# A minibinder for a bdelloid rotifer dirigent protein

A tyrosine on a target loop was the landmark of this site, offering the binder both a side chain to lean on and a backbone to hydrogen-bond with. The target was a dirigent protein from Bdelloidea, or possibly one domain of it. Every structure and binding outcome described here was computed rather than measured.

Target sequence: MFASIITTTLFFWTISVTISLRPLFINQQTTFSERRSLITFDDITNTTDTPGVPVPSNYGGLNWENVLVLNGLNFSNPGTGYRTGVVSPPYLAFNGYGSPMTIESATASTLFTAHSFYSCAVWYDNITLAMVGSRSGTILFTKTVSLFIQNRTLVELNWPRIDSIHLTSICDWCCDAKHFTMDNLVVTF

Starting binder: MSEELEKKLLSMSDEELRKYLEIITMSAGPAHRELRKILRESKNKEELIKRFKEFKKKNPDLLFN

In silico complex, binder last:
Amino acid sequence: MFASIITTTLFFWTISVTISLRPLFINQQTTFSERRSLITFDDITNTTDTPGVPVPSNYGGLNWENVLVLNGLNFSNPGTGYRTGVVSPPYLAFNGYGSPMTIESATASTLFTAHSFYSCAVWYDNITLAMVGSRSGTILFTKTVSLFIQNRTLVELNWPRIDSIHLTSICDWCCDAKHFTMDNLVVTF
Amino acid sequence: MSEELEKKLLSMSDEELRKYLEIITMSAGPAHRELRKILRESKNKEELIKRFKEFKKKNPDLLFN
Repeated sequence: MFASIITTTLFFWTISVTISLRPLFINQQTTFSERRSLITFDDITNTTDTPGVPVPSNYGGLNWENVLVLNGLNFSNPGTGYRTGVVSPPYLAFNGYGSPMTIESATASTLFTAHSFYSCAVWYDNITLAMVGSRSGTILFTKTVSLFIQNRTLVELNWPRIDSIHLTSICDWCCDAKHFTMDNLVVTF
Repeated sequence: MSEELEKKLLSMSDEELRKYLEIITMSAGPAHRELRKILRESKNKEELIKRFKEFKKKNPDLLFN
């Protein structure tokens, strides 16, 4: 009677250990469901022989309005923020004509967290970058930073559950030359 | 402007050439208004290339290679 009880106890102990390991393994897999993406623009293949191209639709799960990519290392004037703003070589993004840039989720009703990106002013030093994060047309977050030609600025947002970012450069002395760069945009879906 | 670039521009269709010059204009901060004027006013490919060649000569540091 006592030997049978001991054997049964050891058997259940072995089963319990095995069962306990399975939930831990599943929990580790579920932490991968939220996809963190680093957007470098470096896999846009048509930028080597041209002055730049628009960022394609549905790139990195995002749609891009007035965002173009150029080879910042191959720009003829190395004194501009096009050179300085390269974080992941050789490509980076910029706003066409110095006009506002919009970045949105490519899939309706899909939300993302905007974490950070690096940015430079291109032509004029000390421009203001104003940024607005929204969801379904409702403004949720705002931030402004100053940008410089010779230093990359890490723009930290950490804006959860947005579907749109609107970026506007402000420079009263620049006329239309309010260009800024973006490289290494970090988002989570 | 190099002869190689000029040959490349001459081989483009009018639509291809206008797209190419528009992208250059979008990145060319201080001089982009002149480029926009060239794009708007030029009636044909030959005029576009001639005016772009003159612009590039005046503004060597504002364009991609």

The binder met the target mainly through its second and third helices and its C-terminal loop. Each variant mutated the running best, initially this starting binder.

## Ser27Tyr/Gly29Ile/Arg36Trp

Ser27, in helix 2, lay against target Tyr82 and Phe94, its backbone hydrogen-bonded to target Tyr82 and Trp123. In helix 3, Gly29 grazed target Trp123, Ala177 and His179, while Arg36 rested on target Tyr97.

The variant was predicted to bind far more weakly and could not be placed reliably. Enlarging two small residues may have crowded the interface.

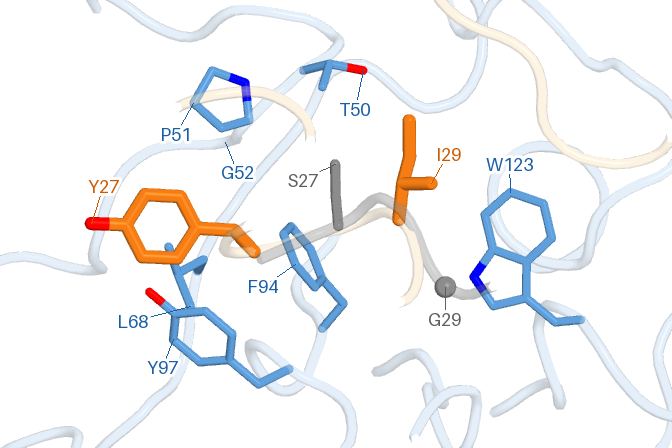
Ser27Tyr and Gly29Ile, with old side chains in gray, new ones in orange, and target residues including Phe94, Tyr97 and Trp123 in blue. Each close-up shows one of several predicted models, with close polar atoms joined by dashes; the discussion ignores those that don't recur across predictions.

## Tyr20Met/Arg33Val

Tyr20, in helix 2, covered target Pro51, and Arg33, in helix 3, formed a salt bridge with target Asp176.

The predicted effect was strongly negative, and no dependable binding mode emerged. Losing either the aromatic ring or the positive charge could have been responsible.

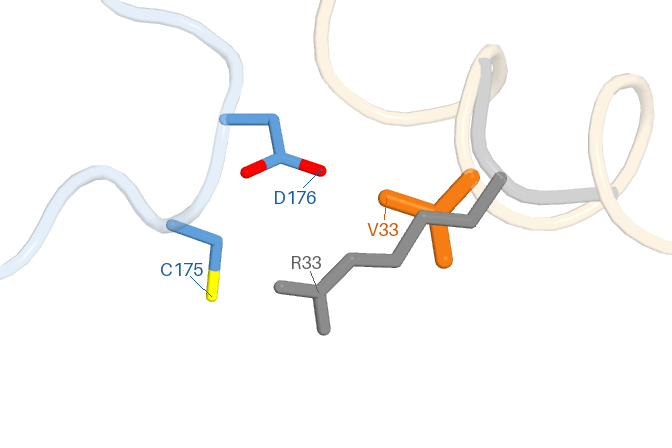
Arg33Val beside target Cys175 and Asp176.

## Met26Arg/Pro30Lys/Leu62Val

Met26, in helix 2, nestled against target Leu68, Gly96 and Tyr97, and its backbone hydrogen-bonded to target His179 and the Tyr97 backbone. Pro30, in helix 3, touched target Trp123 and Ala177, and the binder's loop residue Leu62 shared that tryptophan.

These mutations were predicted to be severely deleterious, leaving the binder's position uncertain. Charged side chains probably suited these largely nonpolar patches poorly.

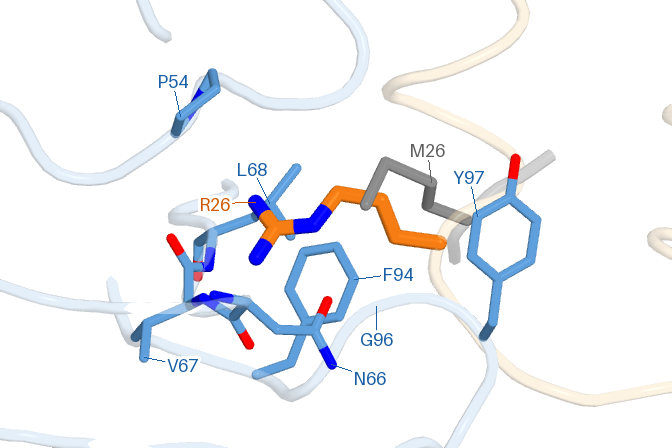
Met26Arg, overlaid on the earlier design's pose, near target Leu68, Phe94, Gly96 and Tyr97.

## Lys8Leu/Tyr20Leu/Met26Ile

Lys8, in helix 1, only brushed target Asp49. Tyr20 contacted target Pro51, and Met26 lay by target Leu68, Gly96 and Tyr97.

Much weaker binding was predicted, with no convincing model of the complex. The new residues were all hydrophobic, so shape may have mattered: isoleucine branches near the backbone, and leucine lacks tyrosine's flat face.

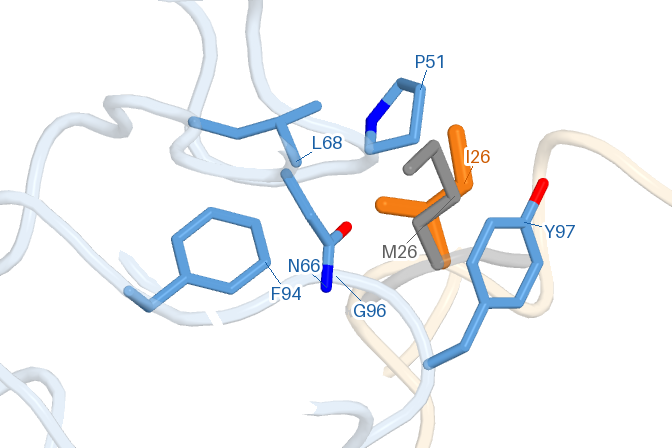
Met26Ile among target Leu68, Phe94, Gly96 and Tyr97.

## Glu22Ile/Pro30Leu/Arg36Thr

Glu22, in helix 2, skimmed target Tyr97, which Arg36 contacted more fully. Pro30 sat against target Trp123 and Ala177.

The combination was predicted to destabilize the complex greatly. No trustworthy contacts were available to explain why, although leucine may have been a poor substitute for the compact, rigid proline.

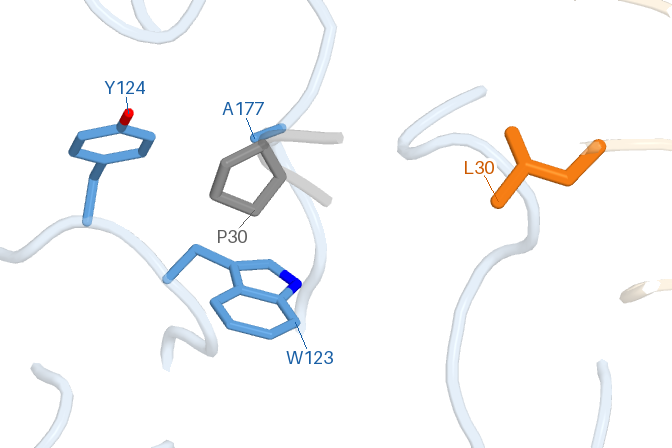
Pro30Leu, superimposed on the earlier design's pose, with target Trp123, Tyr124 and Ala177.

## Ile23Leu/Thr25Ala

Within helix 2, Ile23 touched target Pro51 and Gly52, and Thr25 touched target Tyr97.

This variant was predicted to bind more tightly and replaced the starting binder as the running best. Both positions kept their partners, while binder His32 stopped packing against target Asp176, so contacts did not explain the gain. Leucine and alanine favor helices more than the residues they replaced, which may have helped.

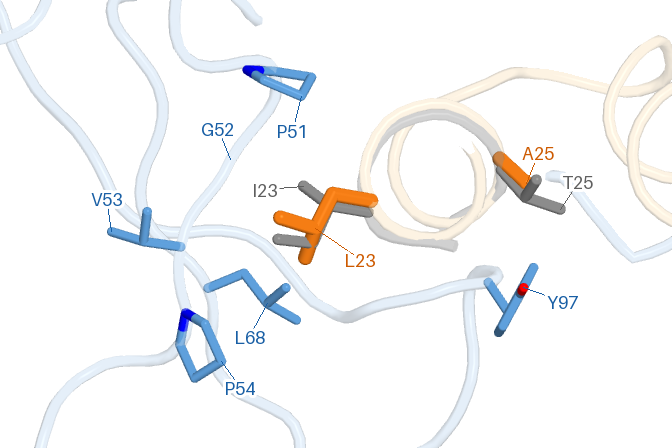
Ile23Leu and Thr25Ala with target Pro51, Gly52 and Tyr97.

## Arg36Pro/Leu63Val

Arg36 leaned on target Tyr97, and the backbone of the binder's loop residue Leu63 hydrogen-bonded to target Ser76.

The predicted effect was negative. Both contacts survived, and Val63 added packing against the serine. The cost may instead have arisen within helix 3, since proline lacks the amide hydrogen used in helical hydrogen bonds.

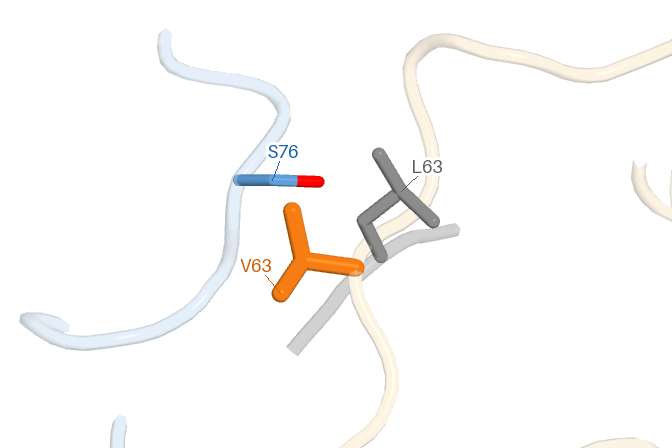
Leu63Val next to target Ser76.

## Arg36Leu/Phe64Pro

Arg36 still lay on target Tyr97, while Phe64, in the binder's terminal loop, contacted target Pro51 and Phe75.

The pair was predicted to be beneficial and was carried forward. Both replacements retained those partners. Binder Asn65 gained contact with target Ser76 and a hydrogen bond to the target Asn74 backbone, and binder His32 again packed against target Asp176. Meanwhile, binder Leu23, Ala25 and Ser27 lost their hold on target Gly52, Tyr97 and Trp123, respectively. Proline may have stiffened the loop usefully, but its contribution was not separated from leucine's.

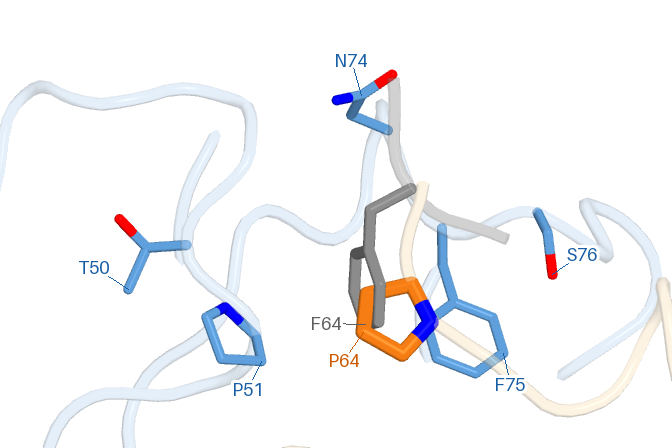
Phe64Pro near target Pro51, Asn74, Phe75 and Ser76.

## Ile24Leu/Met26Leu

Ile24, in helix 2, touched target Pro51, and Met26 occupied the patch formed by target Leu68, Gly96 and Tyr97.

The variant was predicted to bind more weakly. Leu26 preserved methionine's contacts and also reached target Gly52 and Phe94. However, binder Leu23 slid from target Pro51 to Thr50, binder Leu36 left target Tyr97, and binder Asn65 lost its bond to the target Asn74 backbone. Accommodating the leucines may have shifted the rest of the interface.

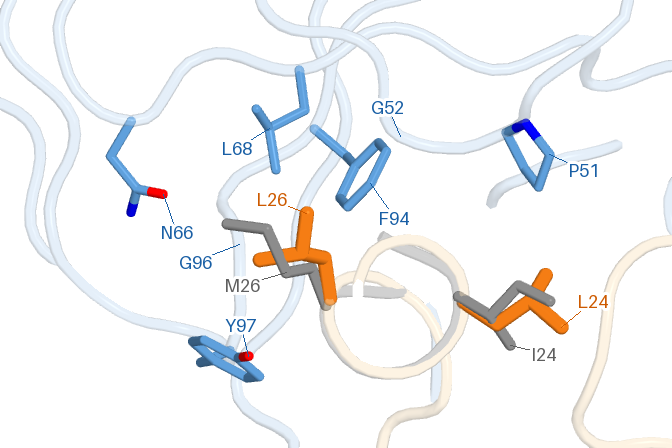
Met26Leu and Ile24Leu with target Pro51, Leu68, Phe94 and Tyr97.

## Lys8Met/Ser27Val/Arg40Lys

Lys8 grazed target Asp49, and Arg40 had no lasting target partner. Ser27 adjoined target Tyr82 and Phe94, its backbone bonded to the tyrosine.

A large negative effect was predicted. Neither Met8 nor Lys40 engaged the target steadily, while Val27 kept serine's contacts and added target Leu70 and Phe75. The contacts offered no clear explanation, though the missing hydroxyl was one candidate.

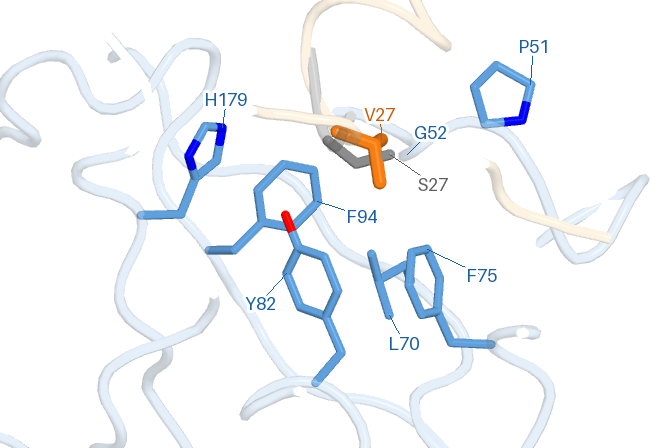
Ser27Val among target Leu70, Phe75, Tyr82 and Phe94.

## Ser27Tyr/Asp61Ile

Ser27 again started against target Tyr82 and Phe94, and the binder's loop residue Asp61 touched target Asn77.

These mutations were predicted to destabilize the complex. Tyr27 additionally reached target Pro51, Leu70 and Phe75, and its backbone bonded to target Trp123; the Ile61 backbone bonded to target Ser76. Yet binder Pro64 lost target Phe75, and binder Asn65 lost its hydrogen bonding to target Asn74. The bulky ring may have competed with the loop for space, or Ile61 may have reshaped it.

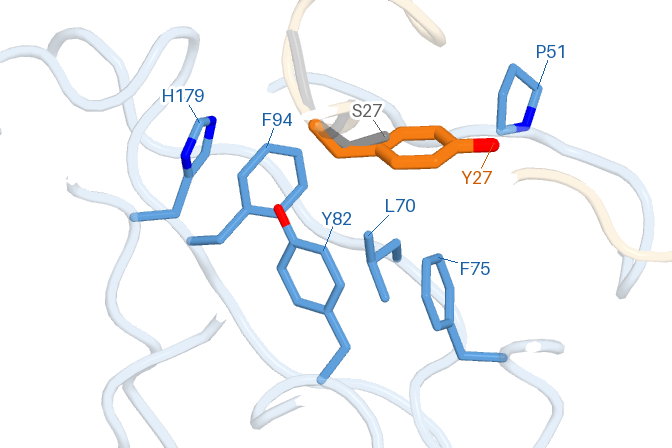
Ser27Tyr with target Pro51, Leu70, Phe75, Tyr82 and Phe94.

## Ile24Val/Ala25Val/Ser27Thr

Along helix 2, Ile24 contacted target Pro51, Ala25 scarcely reached target Tyr97, and Ser27 faced target Tyr82 and Phe94.

Together they were predicted to stabilize the complex, and the variant became the running best. Val24 kept its partner, Val25 packed against target Tyr97, and Thr27 added a hydrogen bond to the target Gly52 backbone. Binder Glu22 bonded to target Tyr97 and binder Pro64 reached target Thr50, although binder Leu36 and Leu62 left target Tyr97 and Trp123, respectively.

Threonine resembles valine in shape but retains a hydroxyl, without tyrosine's bulk. A preference for small hydroxyl-bearing residues would fit every variant at position 27, though none changed it alone.

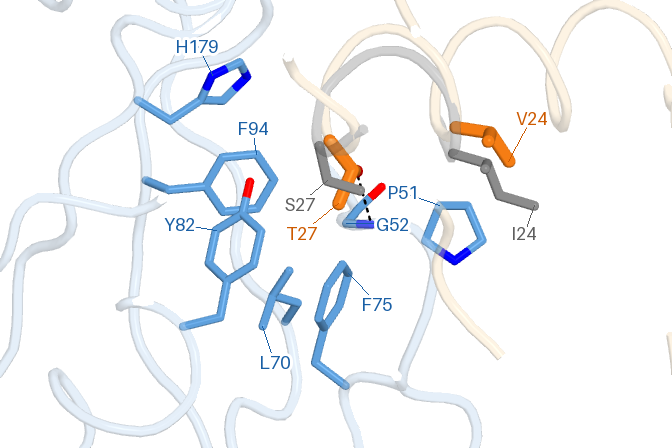
Ser27Thr and Ile24Val near target Pro51, Gly52, Tyr82 and Phe94.

## Pro30Ala/Arg33Lys

Pro30 rested on target Trp123 and Ala177, whereas Arg33 by now only brushed target Asp176.

The pair was predicted to be strongly deleterious. Ala30 merely grazed target Tyr124 and Ala177, and Lys33 remained marginal. In the loop, binder Asp61 stopped packing against target Asn77, while binder Asn65 bonded to the target Ser76 backbone. Losing proline's contact with the aromatic tryptophan seemed the likeliest cause.

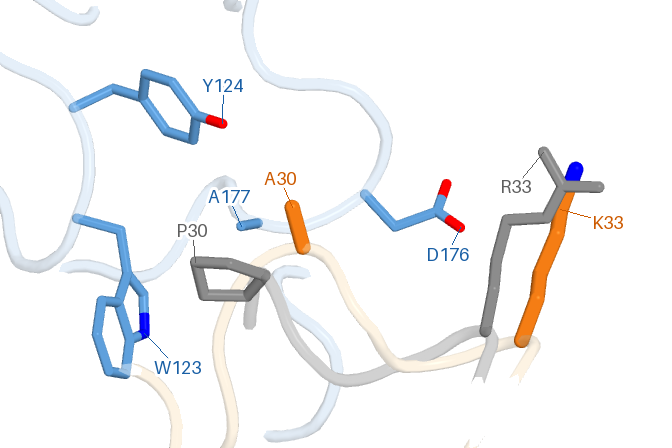
Pro30Ala and Arg33Lys with target Trp123, Tyr124, Asp176 and Ala177.

## Leu5Lys/Val25Ala

Leu5, in helix 1, made no persistent target contact, and Val25 lay against target Tyr97.

Weaker binding was predicted. Lys5 formed a salt bridge with target Asp49, and binder Leu36 returned to target Tyr97, but Ala25 hardly reached that tyrosine and binder Glu22 lost its bond to it. Alanine had been acceptable earlier, so valine may simply have fitted better; alternatively, replacing Leu5 may have disturbed the binder's own packing.

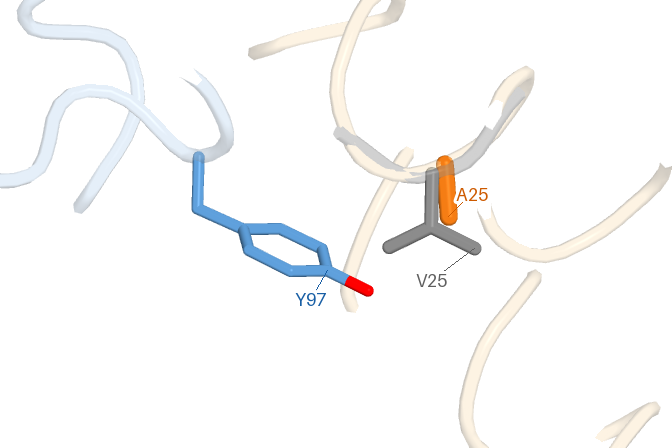
Val25Ala beside target Tyr97.

## Val24Ala/Arg33Lys

Val24 sat on target Pro51, and Arg33 lightly touched target Asp176.

The predicted effect was negative. Both replacements kept those contacts, but binder Thr27 moved against target Pro51, bonding to its backbone instead of Gly52's. Binder His32 left target Tyr97 and bonded to target Asp176, and binder Pro30 lost target Ala177. The smaller alanine may have let the binder settle differently, although Arg33Lys could also have contributed.

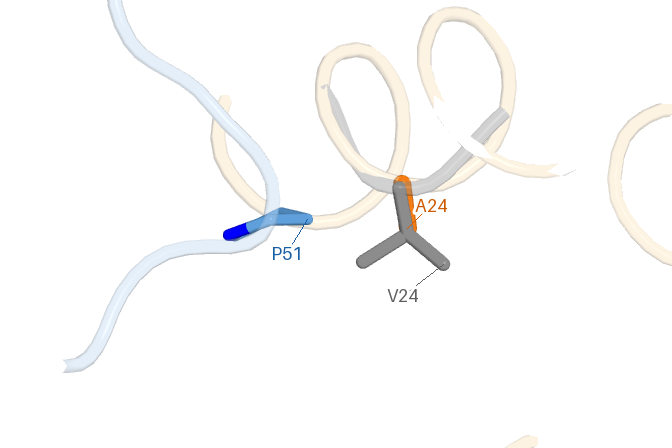
Val24Ala against target Pro51.

## Ile23Leu/Ile24Val/Thr25Val/Ser27Thr/Arg36Leu/Phe64Pro

The best design overall carried these mutations. It had a confidently modelled interface and was predicted to bind far more tightly than the starting binder.

Final binder: MSEELEKKLLSMSDEELRKYLELVVMTAGPAHRELLKILRESKNKEELIKRFKEFKKKNPDLLPN

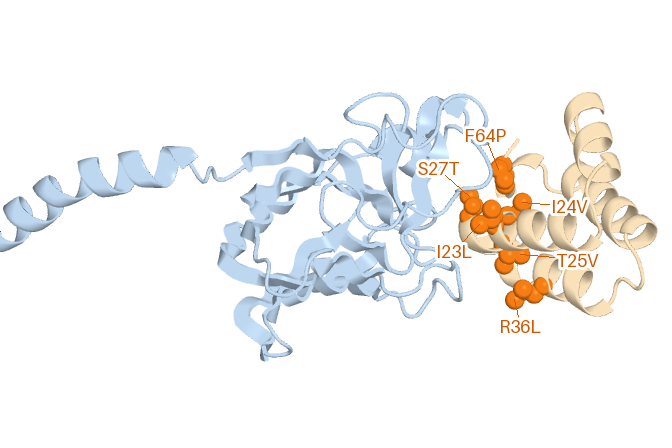
The whole final complex, with the target in pale blue, the binder in pale orange, and side chains differing from the start as orange spheres.

## What this target wanted from a binder

The predictions favored an interface centered on binder helix 2, although mutations always came in groups, so individual preferences remained inferences. Flexible, unbranched Met26 suited target Leu68, Gly96 and Tyr97, while small, hydroxyl-bearing Thr27 fitted against target Tyr82 and Phe94 and bonded to target Gly52. Aromatic Tyr20 and aliphatic Leu23 and Val24 covered target Pro51. Nonpolar Val25, hydrogen-bonding Glu22 and the ring of His32 surrounded target Tyr97. Proline was favored at binder position 30, against target Trp123, and at 64, in a loop hydrogen-bonded to target Asn74, Ser76 and Asn77.

The predictions disfavored variants that replaced binder Tyr20, Met26, Pro30 or Arg33, put valine or tyrosine at 27, trimmed the valines at 24 or 25, or placed proline at helical position 36. Extra contacts at one position were no guarantee of tighter predicted binding, especially when others were lost elsewhere.